Researcher: The bacterial protein ApaG offers a site where greasy strand surfaces lie among charged side chains and polar backbone groups. How does a nanobody cover the first without stranding the others away from water?

The target is: MSEATTRDIRVIVQSQYLPAQSDPPHCWFFVYQVTIDNLSQDPVQLLSREWVITDGEGHTERVRGPGVVGQQPRIDPGETFQYVSGCPLSTPIGTMGGNYTMRLDNGDTFAATIGTFVLKDPMSMN

The starting nanobody is: EVQLVESGGGLVQPGGSLRLSCAASGFLSSINVFAWYRQAPGKGRELVAGISSRGKIGYADSVKGRFTISRDNAKNTLYLQMNSLRPEDTAVYYCAAMRFGPGPPPEITVYWGQGTLVTVSS

Predicted structure:
Amino acid sequence: MSEATTRDIRVIVQSQYLPAQSDPPHCWFFVYQVTIDNLSQDPVQLLSREWVITDGEGHTERVRGPGVVGQQPRIDPGETFQYVSGCPLSTPIGTMGGNYTMRLDNGDTFAATIGTFVLKDPMSMN
Amino acid sequence: EVQLVESGGGLVQPGGSLRLSCAASGFLSSINVFAWYRQAPGKGRELVAGISSRGKIGYADSVKGRFTISRDNAKNTLYLQMNSLRPEDTAVYYCAAMRFGPGPPPEITVYWGQGTLVTVSS
């Protein structure tokens, strides 16, 4: 789990190992739920995401794309947006983190931080 | 294009059992995992159990040994048998169908049912 707040935009991520989609030792699959709370007084539009993914051998990959889950949601003050997505790793442990690019109604943008969280197969902790 | 309809929720005493059903329709051949999620009051949705298109099964640690996921392919129906229920299992239970796109990380499309309420109280 991670939690980060940027300009009163709170990003919470919870991850779970998904054994049904995993095939050790070839693939460990994780699902994560993102919760984005707009605690500010300004609406924001989520434009794009950037993920930094590091596996258990230290290999790091950056992934950028428009929106999330096919959407660029507008999140008004006091509103919450949630979605679920997934990440395969070639190791039983790794990390994810990154940012969302948010746009204010005046056209200004800022990066809302996604705090780094651990992905792990609970049976791999010995 | 994927519709999911849950049934079988209700009120049950601690130690009791319930069986949830989820009828799936629409374009199902692209679905990688069928799953049950639950959402307790004031919390986010959490994965409870999943079954892949190849029949591989996984459970959250909190329900292992008490819950059993299964699927009847002929009826396109997903089941969750819940035994030894505890007050902590009280939640709205959601059926989910998950389609994984190319990665990494893959974009997941999740189709949700409307939810069915399970209340465990004495």

Modeller: Every structure and binding effect here is a computer prediction, not a measurement. Numbering is sequential along each chain. Initially, the binder's CDR3 lies across the target's strands, while CDR1 and CDR2 meet a helix at target A20 and Q21. Each mutant builds on the current lead and replaces it only by outperforming it.

Researcher: What does S52N do in CDR2?

Modeller: It comes out level in the prediction. Serine rests against target A20, whereas asparagine hydrogen-bonds to that residue's backbone, apparently an even trade.

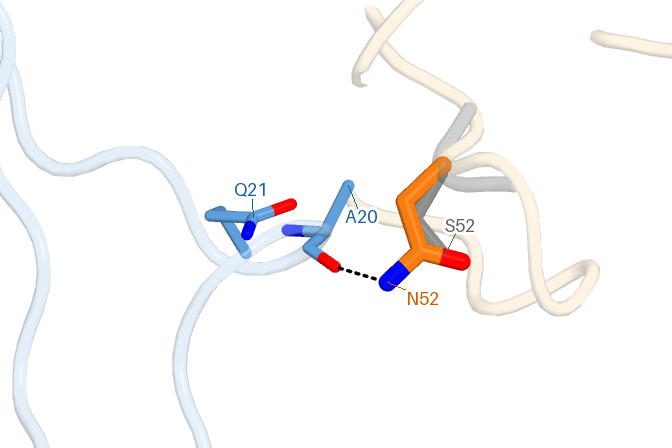
S52N beside target A20 and Q21, with the old side chain gray, the new one orange and target residues blue. Each close-up shows one of several predicted models, with close polar atoms joined by dashes; the text counts only contacts that most of the models share.

Researcher: And N32R in CDR1?

Modeller: That swap is expected to hurt. Asparagine only grazes target Q21, and the arginine mutant has no reliable pose, so contacts cannot explain why.

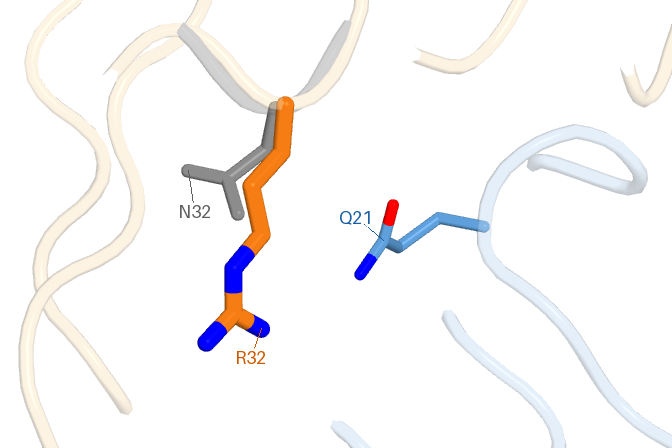
N32R beside target Q21.

Researcher: What about G50Y in CDR2?

Modeller: It underperforms badly in silico. Glycine just reaches target A20, and with tyrosine the complex cannot be placed confidently. There may be no room for a ring.

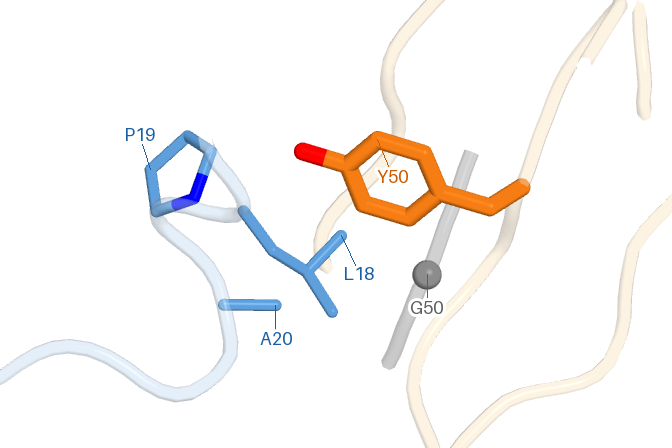
G50Y near target L18, P19 and A20.

Researcher: How does P106S fare in CDR3?

Modeller: It comes out ahead in the prediction and becomes the current lead. Serine keeps proline's contact with target F29 and backbone hydrogen bond to S85, trading packing against G86 and P88 for a backbone-to-backbone bond with G86. Binder P105 also reaches target W51, and binder F100 reaches target L18. Perhaps a more flexible loop settles better against the strand.

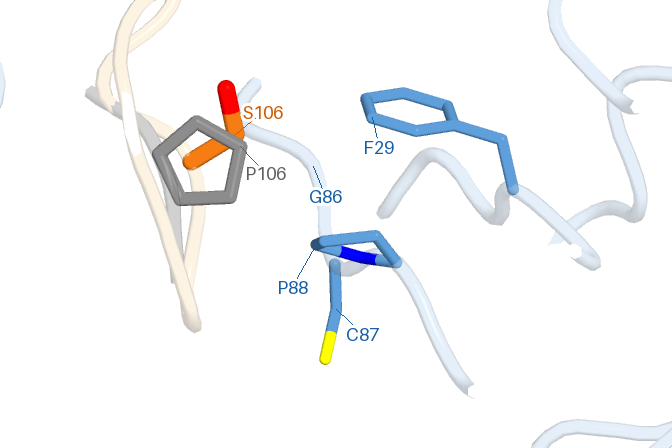
P106S with target F29, G86, C87 and P88.

Researcher: Suppose P105A, S106I and I108L come together.

Modeller: The prediction is about unchanged. Alanine leaves the hydrophobic patch around target W51, I53 and V63, and leucine keeps target S85 but loses F29 and G86. The new isoleucine covers target I53, G86 and C87, which may compensate.

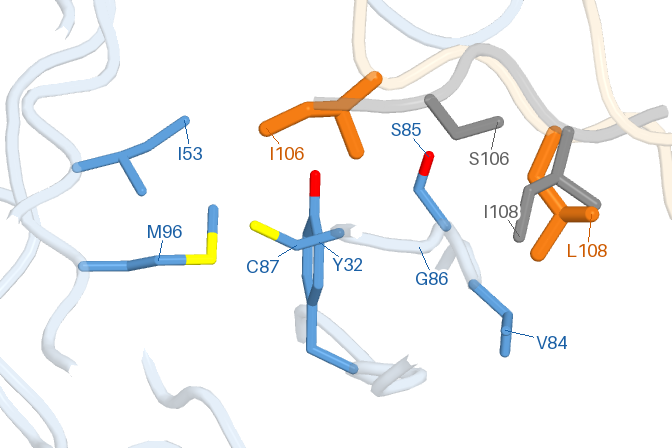
S106I and I108L among target I53, V84, S85, G86 and C87.

Researcher: What happens with P104R in CDR3?

Modeller: This mutant outperforms in silico and is carried forward. Proline lay against target I53, E61 and P88. Arginine packs along I53, C87 and P88, forms a salt bridge with E61 and hydrogen-bonds to the P88 backbone. Its hydrocarbon stem and positive tip plausibly suit a greasy patch with an acidic rim.

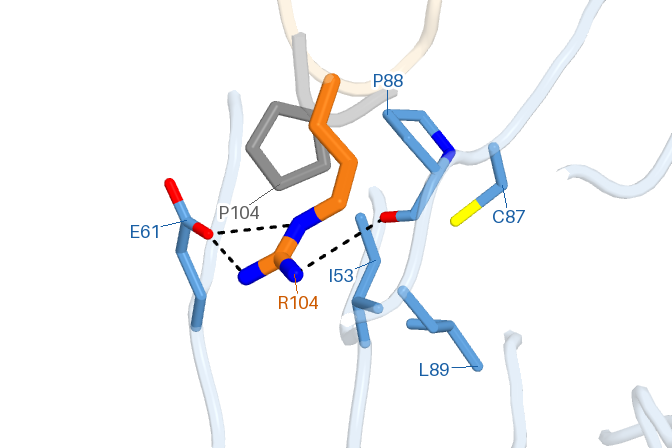
P104R with target I53, E61, C87 and P88.

Researcher: And I57E in CDR2?

Modeller: It makes little predicted difference. Both side chains merely brush target P19, which may explain the tolerance, although binder K56 loses a salt bridge and R104 a hydrogen bond.

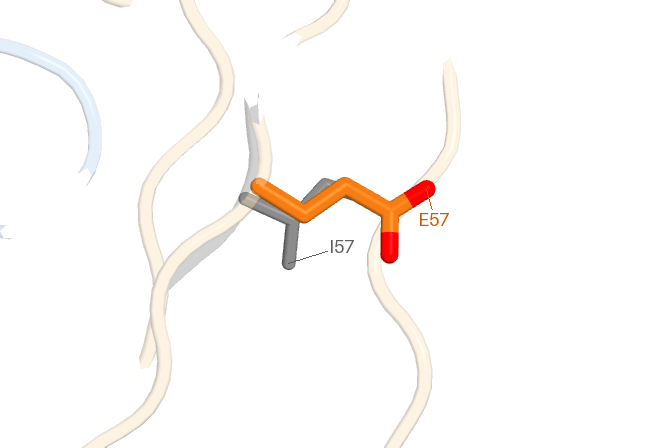
I57E, with no target residue close enough to draw.

Researcher: What does G50I do?

Modeller: It is expected to hurt severely. Glycine's faint contact with target A20 gives way to an uncertain pose. Since aromatic and branched side chains both fare poorly, bulk is the likely problem.

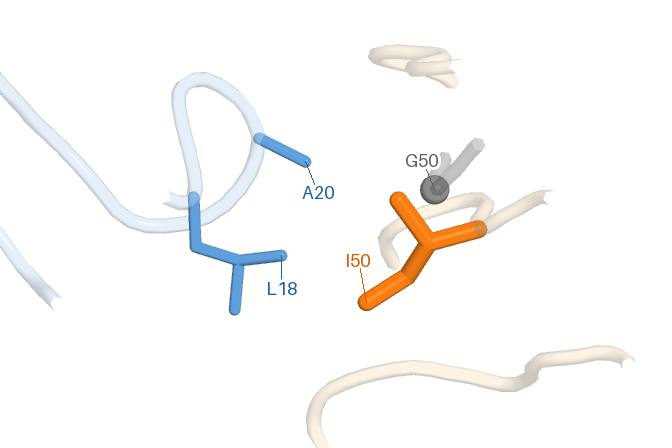
G50I near target L18 and A20.

Researcher: How about F100Q in CDR3?

Modeller: It falls far behind in the prediction. Phenylalanine nestles among target L18, Q21 and F29. Glutamine retains F29 and hydrogen-bonds to Q21, but an amide seems a poor substitute for a broad nonpolar ring.

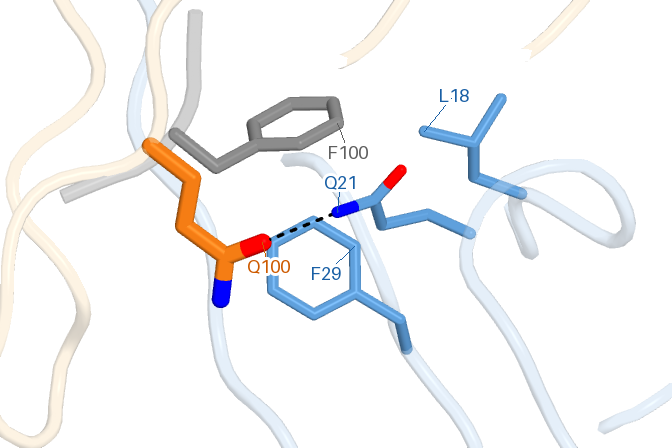
F100Q among target L18, Q21 and F29.

Researcher: And F100G?

Modeller: That mutant underperforms heavily in silico. Glycine loses target L18 and F29 and scarcely meets Q21, while binder R104 loses packing too. The ring may help seat the wider loop.

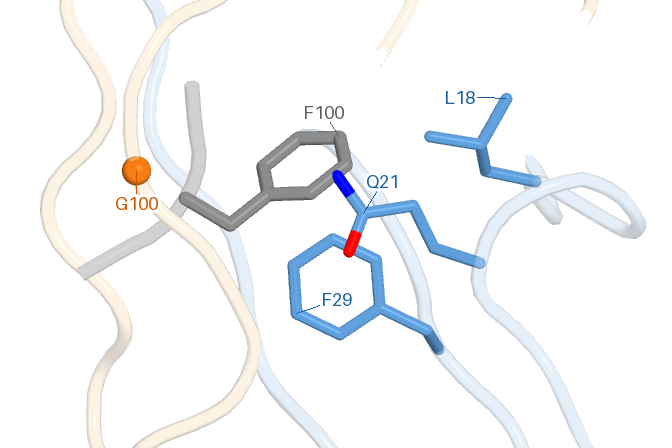
F100G among target L18, Q21 and F29.

Researcher: What follows from K56E in CDR2?

Modeller: The swap is expected to hurt. Lysine touches target A20, hydrogen-bonds to the S22 backbone and pairs with the charge of D23. Glutamate only skims A20 and S22, and probably repels D23.

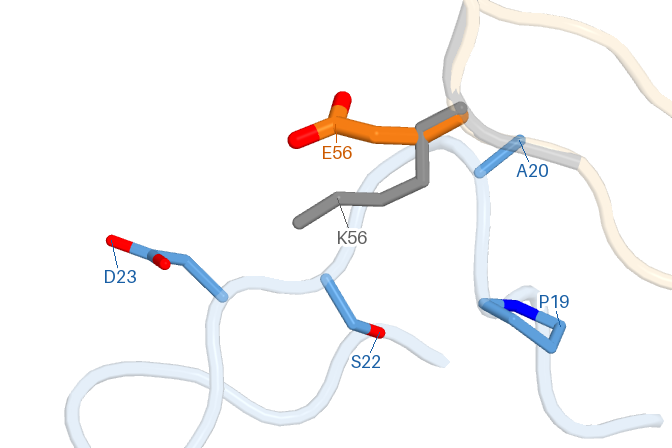
K56E beside target P19, A20, S22 and D23.

Researcher: Suppose P105L, S106P and E107P are combined.

Modeller: Together they outperform in silico, giving a new current lead. Leucine keeps target W51, I53 and V63 and adds C87 and M96. The restored proline at 106 retains target F29 and the backbone bond with G86, though not the bond to S85, so pairing with G86 does not require serine. Position 107 exchanges a salt bridge to target R49 for packing against V69. Fuller hydrophobic coverage and a stiffer loop may contribute, but no single swap can take the credit.

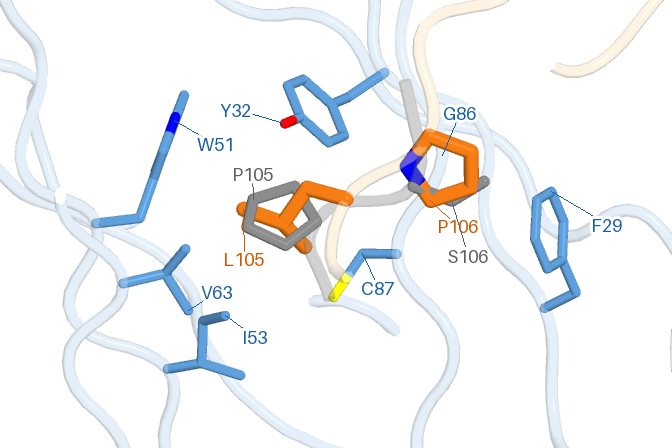
P105L and S106P with target F29, W51, I53, V63, G86 and C87.

Researcher: What about I51V, Y59N and F100R?

Modeller: They come out behind in the prediction. The two CDR2 positions stay marginal, near target A20 and P19 respectively. Arginine, like glutamine earlier, touches target F29 and hydrogen-bonds to Q21. Losing the ring is the likeliest cause, though it is not isolated here.

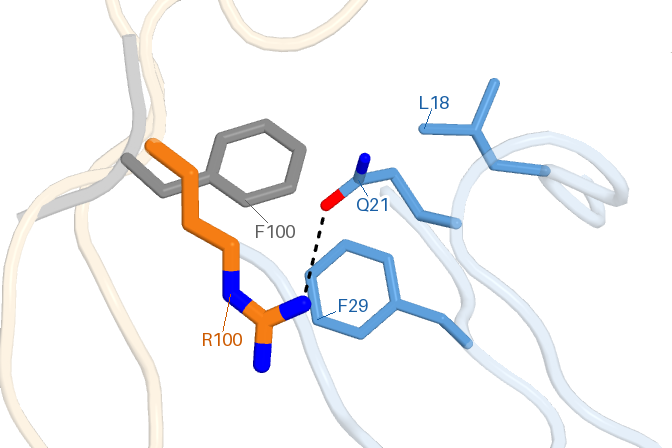
F100R among target L18, Q21 and F29.

Researcher: How does P106V fare?

Modeller: It underperforms by a wide margin in silico. Proline sat against target F29 and paired with the G86 backbone, whereas valine yields no dependable pose. This version of the loop may rely on proline's constrained shape.

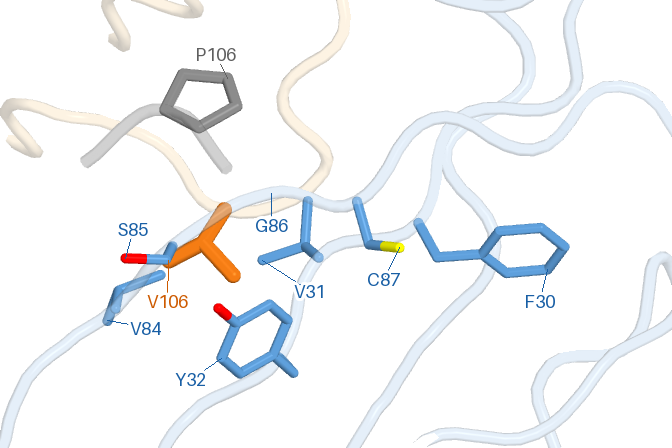
P106V laid onto the current lead's pose, near target V31, Y32, S85, G86 and C87.

Researcher: And P106T?

Modeller: Threonine is expected to hurt greatly too, leaving no trustworthy pose against target F29 and G86. Like valine, it branches next to the backbone. But so does isoleucine, which was tolerated with different neighbours, so any penalty probably depends on the surrounding loop.

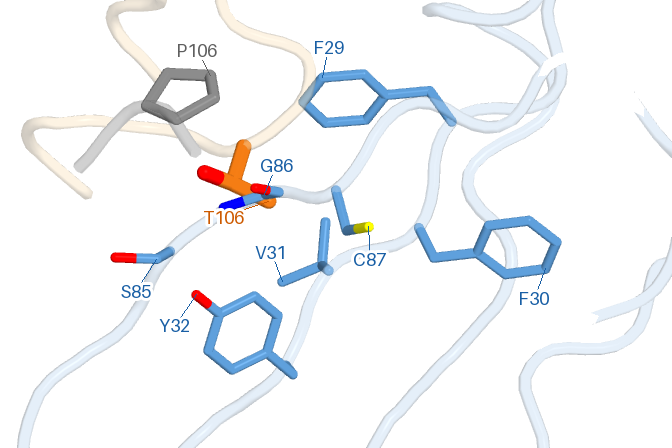
P106T laid onto the current lead's pose, near target F29, S85, G86 and C87.

Researcher: What do K56L, L105I and I108M do together?

Modeller: The prediction puts them far behind. Leucine at 56 keeps target A20 but cannot bond to S22 or D23. Isoleucine at 105 gains target Y32 but loses W51 and M96. Methionine at 108 loses target F29 and the backbone pairing with V84. Any of these losses could matter.

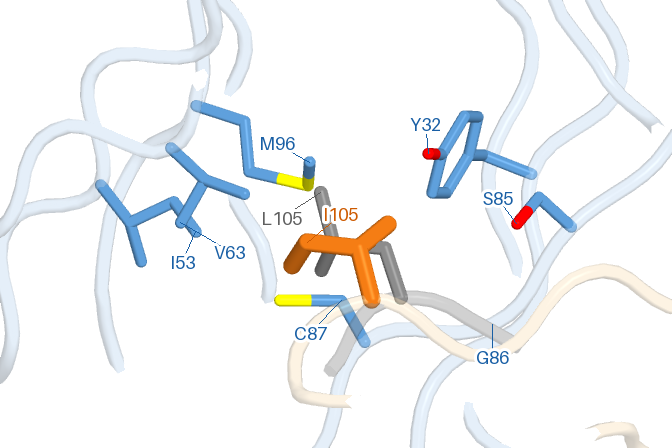
L105I with target Y32, I53, V63, C87 and M96.

Researcher: And S52I, R104A and I108L?

Modeller: This mutant underperforms sharply in silico, and its pose is unresolved. Binder S52 hardly met target A20, while binder I108 packed against target F29, V31, V84 and S85. Alanine cannot keep arginine's salt bridge to target E61, a plausible cost, but the swaps cannot be separated.

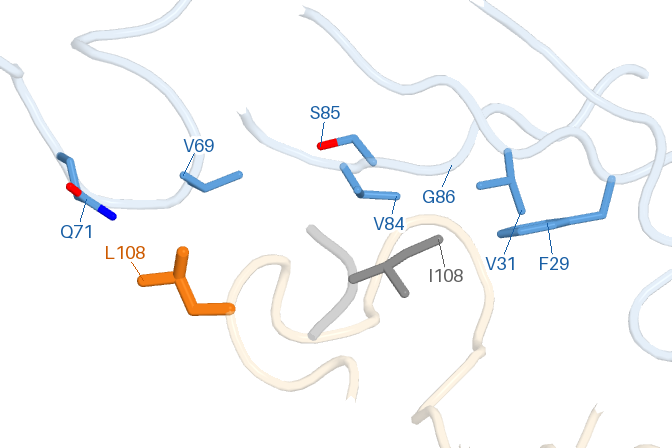
I108L laid onto the current lead's pose, near target F29, V31, V84 and S85.

Researcher: Which design is best overall?

Modeller: The one carrying P104R, P105L and E107P, with position 106 back at proline. It comes out far ahead of the start, with a confidently predicted interface.

Its sequence is: EVQLVESGGGLVQPGGSLRLSCAASGFLSSINVFAWYRQAPGKGRELVAGISSRGKIGYADSVKGRFTISRDNAKNTLYLQMNSLRPEDTAVYYCAAMRFGPGRLPPITVYWGQGTLVTVSS

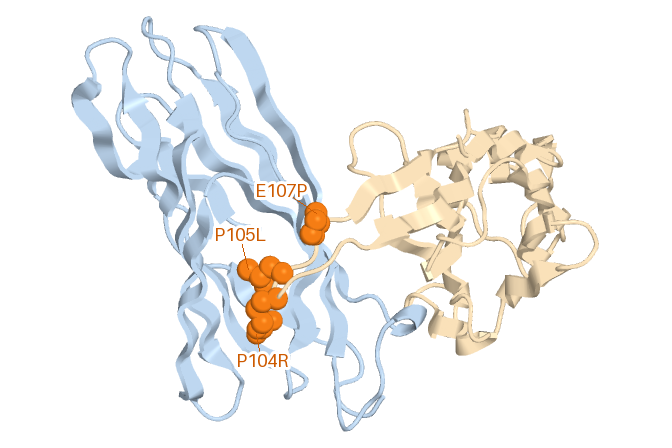
The final complex, with the target pale blue, the binder pale orange and side chains that differ from the start as orange spheres.

Researcher: So what does ApaG want from a binder?

Modeller: The predictions favor a CDR3 that combines hydrophobic packing with backbone pairing. That means an aromatic ring at binder 100 against target Q21 and F29, and a long positive side chain at 104 reaching target E61. As a set, they favor leucine at 105 in the patch around target W51, prolines at 106 and 107, and isoleucine at 108, with the backbones of 106 and 108 bonded to target G86 and V84. In CDR2, they favor lysine at 56 facing target D23 and glycine at 50, while 52 and 57 show some tolerance.

They disfavor bulk at binder 50, arginine at 32, an acid at 56, removal of the ring at 100, and valine or threonine at 106 in the final loop.